Substitutions in a helical minibinder against a bacterial cupin domain-containing protein

The starting design is an 89-residue minibinder that rests its second and third helices against a bacterial cupin domain-containing protein. All structures are computed, and changes in binding are judged from those predictions rather than measured in the laboratory.

Target: MEPTPQVTHHRWNDMPVDQLSDTIGRRLITGQDMMLAHVYLKKGAIVPRHQHINEQITYILEGALRFHLGDDAGEEVIVRAGEVLCIPSNVWHQAEALEDTLDVDVFSPPRQDWLDGSDAYLRQK

Starting design: QSLREQIEEAMEMIREIWNLTDRAHVREWLRNQMETLRSYMEAVDAGDEEAEEEIREEMRSIRSQLRGVRQWVRRQRRRERRRRGRRRR

Predicted complex (target, then binder):
């Protein structure tokens, strides 16, 4: 039997930051079907090339990210504060922070590997 | 649990999910995971100890993602069955 979903209220500043590496941290809020994340990137931070089943909407609140998209990384998009990038399921992507950046990501379904901390590609070993 | 057993278990989970849904983007993703797991099994069969350490780390992520997708697919199936049942009343 599935648990009954409940209404919850969160303040980002009340939550600890999960520091993944010297340059990338994040905070996660998840519902049953969606995940909302704050991702904090220092200038020069690299999100390595990867892909996932989760549809992703990226909304940059501060700073800027340079993305390379697709199978051959040929499409470049710079997403600046106030702008949004929609990345469909299974599209390869990588990103570089051009400035200190506050990146808001929405995923559906939620990123299970982010919830249990098993994501290898962002964590400093 | 051995690395071989983890890979075999993940392959079985992929087959399970494949049979639960016909959604193209899920099946595309499952195909990609199966290809990756086959390459991991080749490395295990070859006794490549350096590769095996990296594969163990990657397997934690792959298994997590497979469990999440399975849960999500099962939830969507239950929701669709409930909606069909309500319409038939």
């Amino acid at each position: 039997m599935e648990p009954t979903p409940q209404v919850t209220h969160h303040r980002w500043n009340d939550m600890p930051v999960d520091q993944l590496s010297d340059t990338i941290g994040r905070r996660l809020i998840t519902g049953q079907d969606m995940m909302l994340a704050h991702v904090y990137l220092k200038k020069g931070a690299i999100v390595p090339r990867h892909q996932h089943i989760n549809e992703q909407i990226t909304y940059i609140l501060e700073g800027a990210l340079r993305f390379h998209l697709g199978d051959d990384a040929g499409e470049e998009v710079i997403v600046r504060a106030g702008e949004v990038l929609c990345i469909p399921s299974n599209v390869w992507h990588q990103a570089e922070a051009l400035e200190d950046t506050l990146d808001v990501d929405v995923f559906s379904p939620p990123r299970q590997d982010w919830l249990d901390g098993s994501d290898a590609y962002l964590r400093q070993k | 649990q051995s690395l071989r057993e983890q890979i075999e278990e993940a392959m079985e989970m992929i087959r399970e999910i494949w049979n639960l849904t016909d959604r193209a983007h899920v099946r595309e993703w499952l195909r990609n995971q199966m290809e990756t797991l086959r390459s991991y099994m080749e490395a295990v069969d070859a006794g490549d100890e350096e590769a095996e350490e990296e594969i163990r780390e990657e397997m934690r992520s792959i298994r997590s993602q497979l469990r999440g997708v399975r849960q999500w697919v099962r939830r969507q199936r239950r929701r669709e069955r409930r909606r069909r049942g309500r319409r038939r009343r």

On binder helix 2, V26 and W29 lie against target I53, while H25 and E28 engage the target loop carrying S89 and N90. On helix 3, S64 and Q65 meet a helical stretch of the target around D113, and W72 covers target P109. Binder R75, R78 and R79 reach target E2, Q32 and D33.

Round 1 introduces T36I on binder helix 2, where the threonine has no stable contact with the target. The substitution is predicted to be neutral and is not kept. The isoleucine also fails to engage the target, which probably explains the lack of effect.

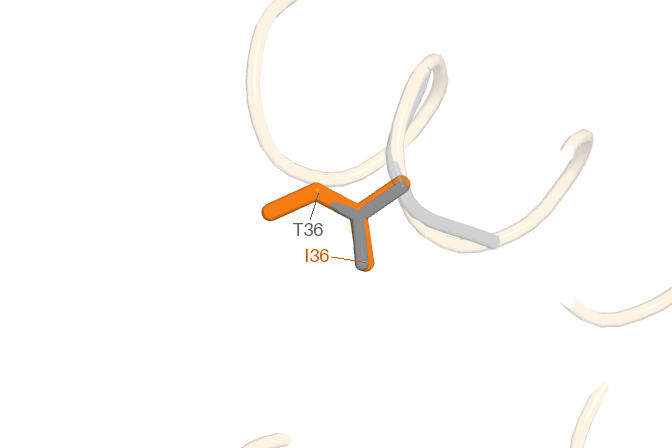
T36I, with the old side chain in gray and the new in orange; target residues, blue in close-ups, are too distant to appear here. Here and below, any dashes link polar atoms that lie close in one sampled model; the text goes by what most predictions agree on, which may be fewer bonds.

Round 2 tests W29D, replacing the helix 2 tryptophan that rests on target I53. Binding is predicted to weaken greatly, and W29 stays. The variant cannot be placed reliably on the target, perhaps because a small, charged side chain alone cannot replace the ring's broad nonpolar surface.

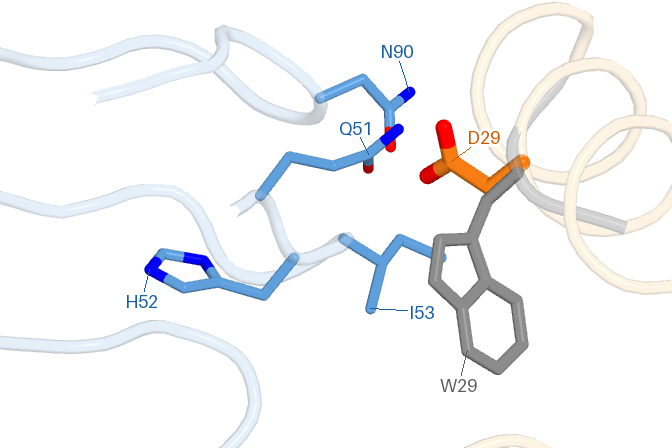
W29D laid onto the earlier pose, with target Q51, H52, I53 and N90.

Round 3 combines T36I, Q65N and Q76L. Binder T36 has no lasting partner, Q65 lies against target D113, and Q76 grazes target D33. The set is predicted to be neutral and is dropped. N65 hydrogen-bonds to the side chain and backbone of target D113, while I36 and L76 remain unengaged. Binder S61 and R75 gain polar contacts, but V69 leaves target I53, so gains and losses may cancel.

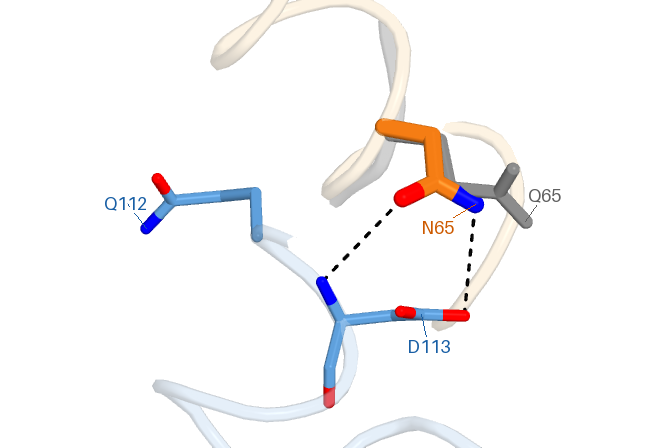
Q65N beside target Q112 and D113.

In round 4, S2T alters a loop residue near the binder's N-terminus, away from the interface. Predicted binding is essentially unchanged, so S2 remains. The threonine finds no partner, and a new salt bridge between binder R75 and target D33 brings no evident advantage.

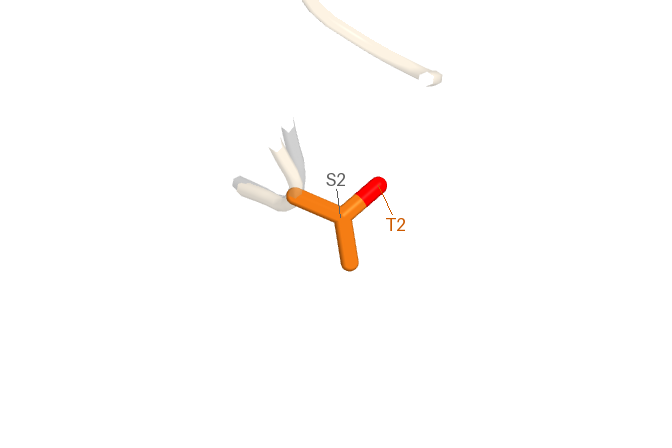
S2T, with no target residue near enough to draw.

Round 5 makes M59I at a helix 3 position with no persistent target contact. This is also predicted to be neutral and is set aside. One nonpolar side chain replaces another, apparently without involving the interface.

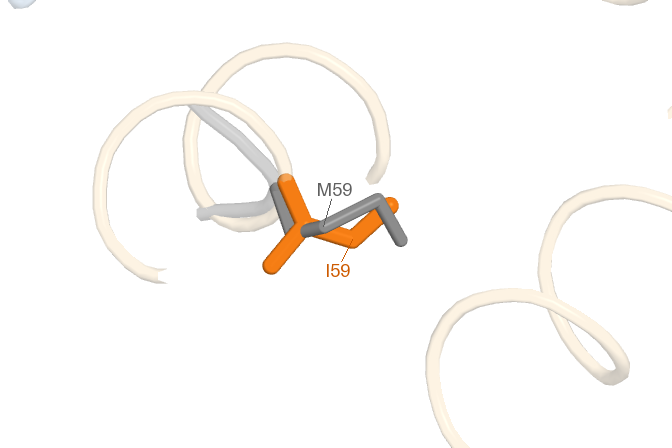
M59I, with no target residue within drawing range.

Round 6 tries Q65K at the binder glutamine lying against target D113. The substitution is predicted to be deleterious and is rejected. Lysine still touches D113 but forms no salt bridge, despite the opposite charges. Elsewhere, binder E28 loses its hydrogen bond to target N90, and binder R75 pairs with target D33. The longer side chain may fit this site poorly.

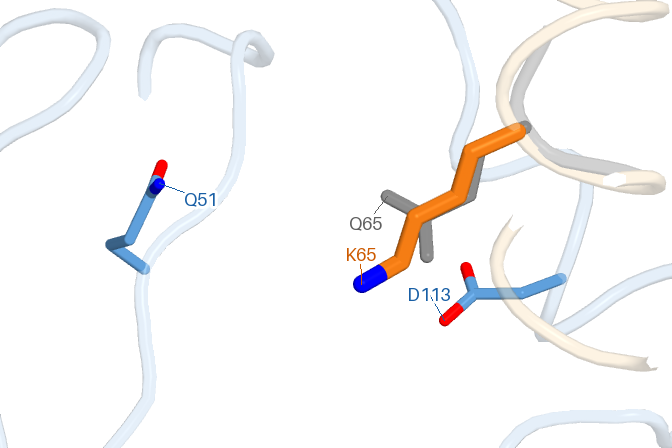
Q65K with target Q51 and D113.

Round 7 brings together W29D, E58L and Q76L. Binder W29 rests on target I53, E58 has no stable contact, and Q76 only brushes target D33. The combination is predicted to strengthen binding and becomes the best design so far.

The binder shifts on the target. L58 settles against target H50, W92 and Y121, D29 meets target I53 and S89, and L76 has no regular partner. Binder H25 and V26 let go, while L30, N32 and Q33 reach target I53, N90 and Q51, respectively. Leucine plausibly suits the aromatic patch better than glutamate, and the shift may explain why D29 is now tolerated, but this round cannot credit any single substitution.

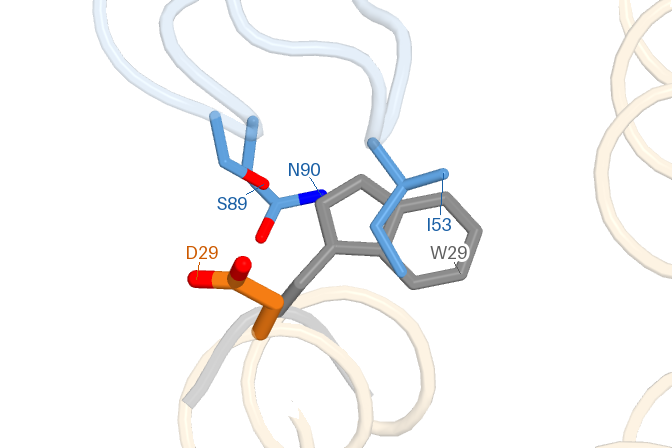
W29D with target I53, S89 and N90, the old binder laid onto the new pose.

Round 8 applies N32I to the helix 2 asparagine now touching target N90. The predicted effect is neutral, and N32 is retained. Isoleucine keeps that contact, suggesting that it does not require an amide. Target I53 trades binder D29 and L30 for Q33, and binder R75 loses its salt bridge to target E2.

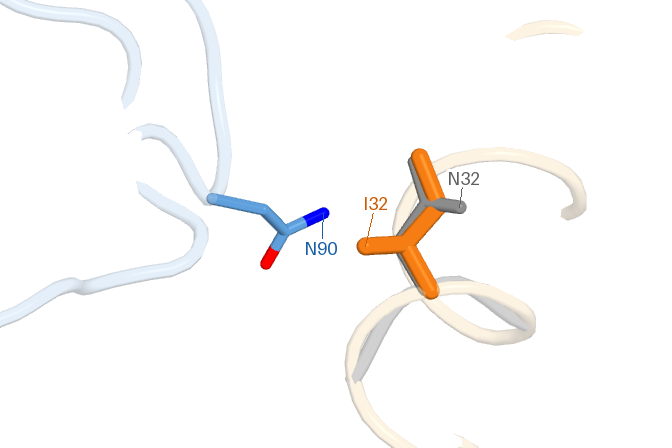
N32I next to target N90.

Round 9 changes helix 3 with E54D, E57S and L58Y. Binder E54 is unengaged, E57 skims target A120 and Y121, and L58 sits against target H50, W92 and Y121. Together the substitutions are predicted to be strongly deleterious, and none is kept. No dependable binding arrangement emerges. Tyrosine may be too bulky for the leucine's site, although the other two changes could share responsibility.

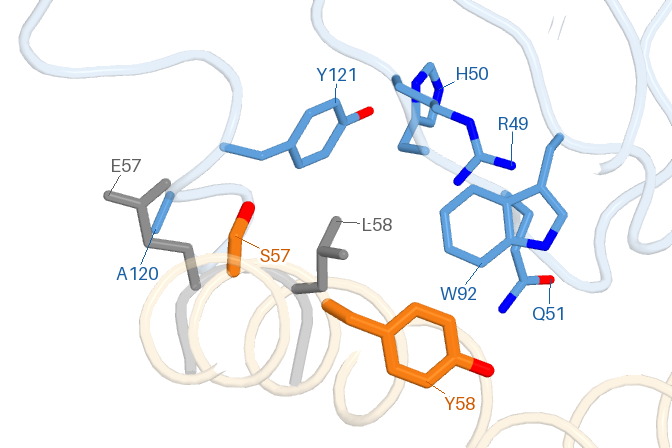
L58Y and E57S laid onto the earlier pose, near target H50, W92, A120 and Y121.

In round 10, R78K replaces a helix 3 arginine that forms a salt bridge with target E2. Binding is predicted to stay about the same, and the arginine remains. Lysine scarcely reaches E2, and binder R75 loses its bridge to that residue too, so these charge pairs seem to contribute little.

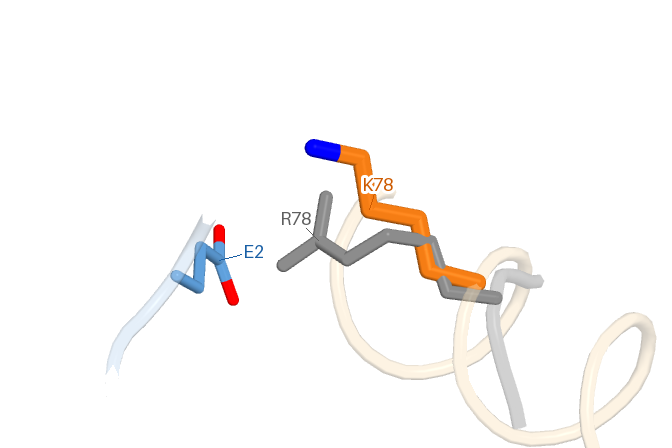
R78K near target E2.

Round 11 returns to T36I, with the binder threonine now lightly touching target Q51 and W92. The substitution is predicted to be beneficial and is carried forward. Isoleucine rests against target Q51, while the bridge from binder R75 to target E2 disappears. The contrast with rounds 1 and 3 probably reflects the shifted pose, which brings the target within reach of a larger nonpolar side chain.

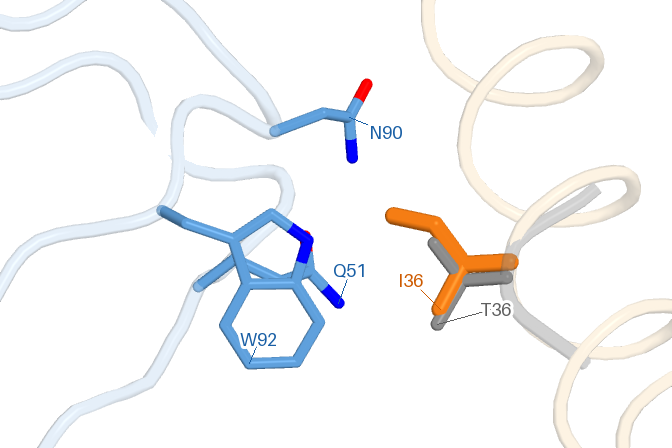
T36I with target Q51, N90 and W92.

Round 12 uses E57D to shorten the binder glutamate that skims target A120 and Y121. The prediction is neutral, leaving the best design so far unchanged. Aspartate gains a hydrogen bond to target Q124, which may be worth little if it merely replaces bonds to water.

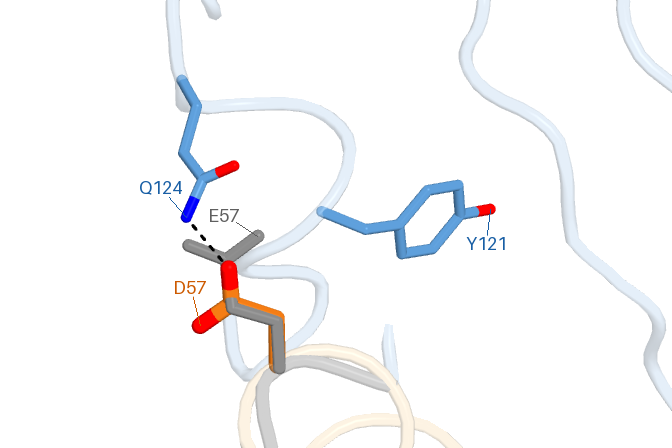
E57D beside target Y121 and Q124.

Round 13 makes L76Q, restoring the original residue where the binder leucine now grazes target D33. The reversal is predicted to weaken binding, so L76 stays. Glutamine gains a hydrogen bond to D33, and the contacts therefore do not explain the result. The comparison does isolate a preference for leucine in this background, possibly through its greater tendency to form helices.

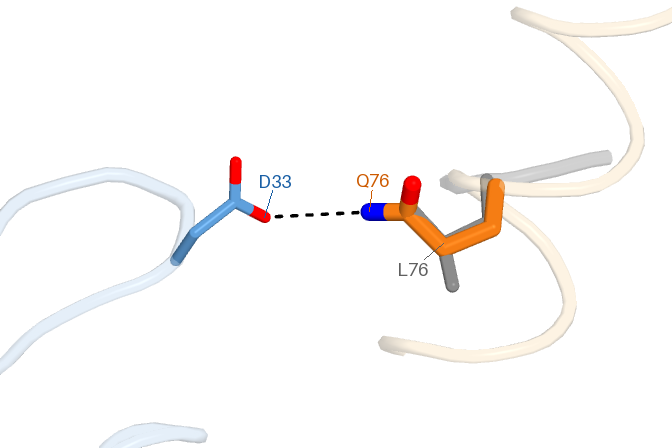
L76Q next to target D33.

Round 14 combines I36V, S64H and Q71R. Binder I36 rests on target Q51, and Q71 brushes target Q112. Binder S64 hydrogen-bonds to the target backbone at Q112 and D113, and to target D116 and S118. A large loss of binding is predicted, and the set is discarded. The variant has no trustworthy placement. Histidine may not fit the close polar site that serine occupies, but its effect cannot be separated from the other two.

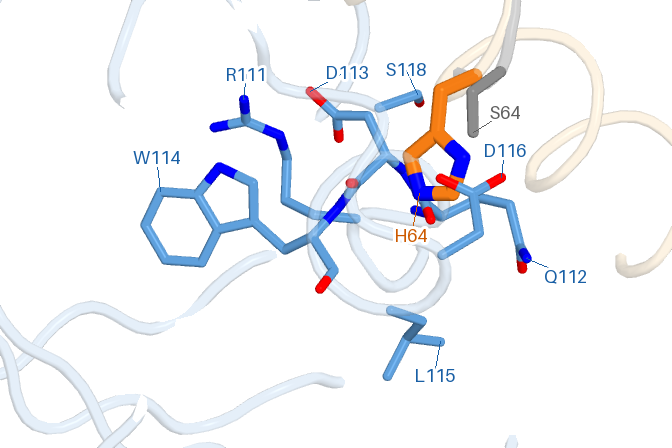
S64H laid onto the earlier pose, among target residues including Q112, D113, D116 and S118.

Round 15 tests R60K at a helix 3 arginine in marginal contact with target S118 and A120. It is predicted to be neutral and is not adopted. Lysine leans on A120 and preserves the positive charge, which may make the two residues interchangeable here.

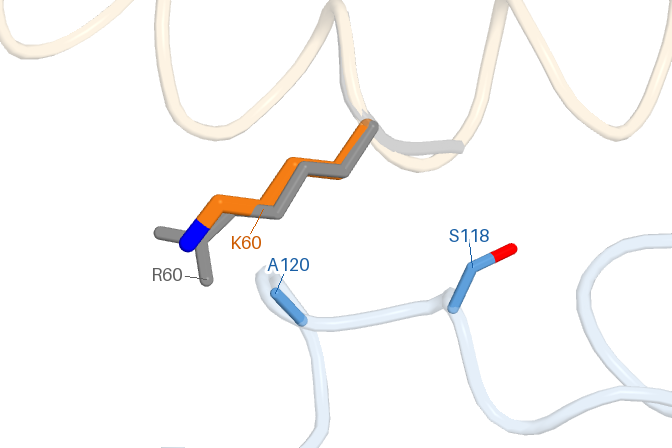
R60K with target S118 and A120.

Round 16 introduces Q65N alone. The binder glutamine touches target H52 and D113 and hydrogen-bonds to the latter. The change is predicted to strengthen binding and joins the best design so far. Asparagine keeps the D113 bond and adds bonds to the target backbone at Q112 and D113, although it leaves H52 and binder S61 loses a backbone bond to target S118. The shorter amide seems better placed than glutamine or lysine. In round 3, the earlier pose or the accompanying substitutions may have masked this advantage.

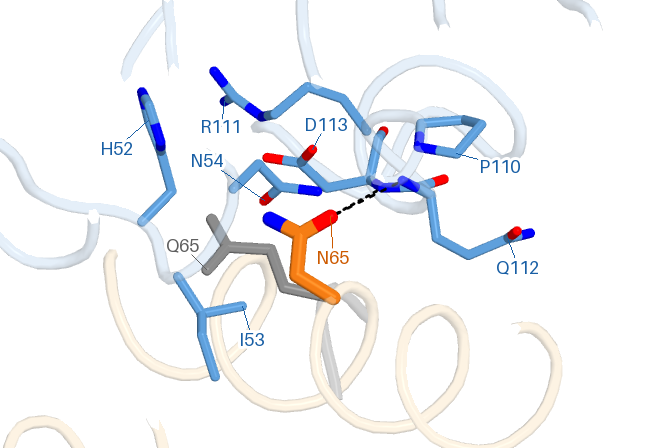
Q65N among target residues including H52, Q112 and D113.

Round 17 makes Q33V at the helix 2 glutamine that hydrogen-bonds to target Q51 and N90. The substitution is predicted to be deleterious and is not kept. Valine lies against target I53 instead, binder D29 gains hydrogen bonds to target S89 and N90, and binder S64 loses its bond to target S118. The new contacts apparently do not make up for the lost polar links.

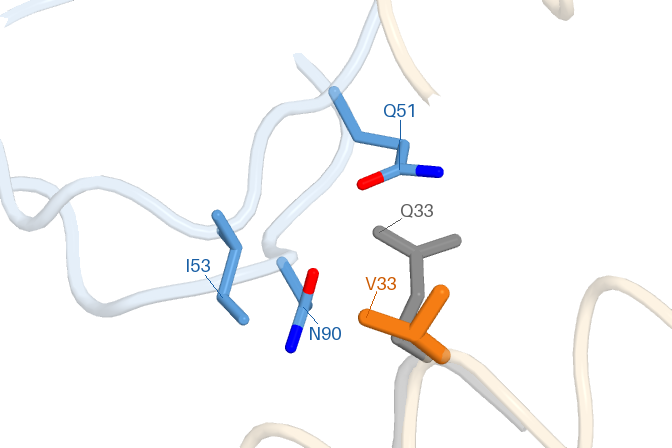
Q33V with target Q51, I53 and N90.

The best design overall comes from round 16. It carries W29D, T36I, E58L, Q65N and Q76L, has a confidently modelled interface, and is predicted to bind far better than the starting design.

Final design: QSLREQIEEAMEMIREIWNLTDRAHVREDLRNQMEILRSYMEAVDAGDEEAEEEIRELMRSIRSNLRGVRQWVRRLRRRERRRRGRRRR

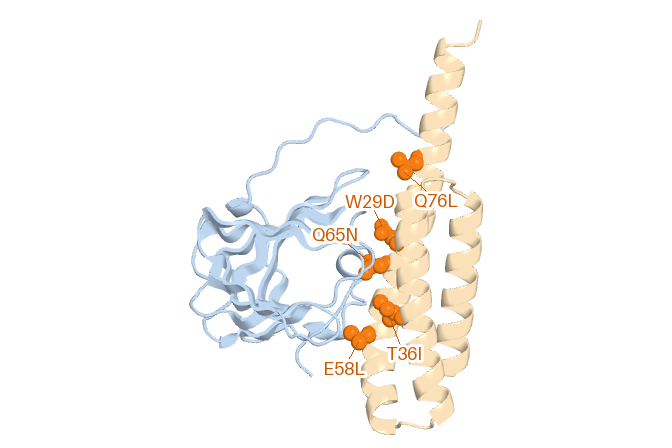
The final complex, with the target in pale blue, the binder in pale orange and the side chains that differ from the start as orange spheres.

Against this target, the predictions favor short polar side chains facing the stretch from Q112 to S118. Binder S64 and N65 bond to the target backbone there, supported by S61 at target D113 and R67 at target D116. The predictions also favor medium-sized aliphatic residues, with binder L58 against target H50, W92 and Y121, and binder I36 against target Q51. Binder position 33 is better served by a glutamine linking target Q51 and N90, and position 76 by leucine despite its minimal contact. Binder V69 and W72 cover target I53 and P109, although neither is varied, while salt bridges to target E2 appear dispensable.

The predictions disfavor lysine at binder position 65, valine at 33 and a return to glutamine at 76. Bulky rings at 58 and 64 are suspect, though tested only alongside other changes. Some preferences depend on context: aspartate at 29 is disfavored on its own but accommodated alongside L58 and L76, and isoleucine at 36 is favored only once the pose brings it against the target.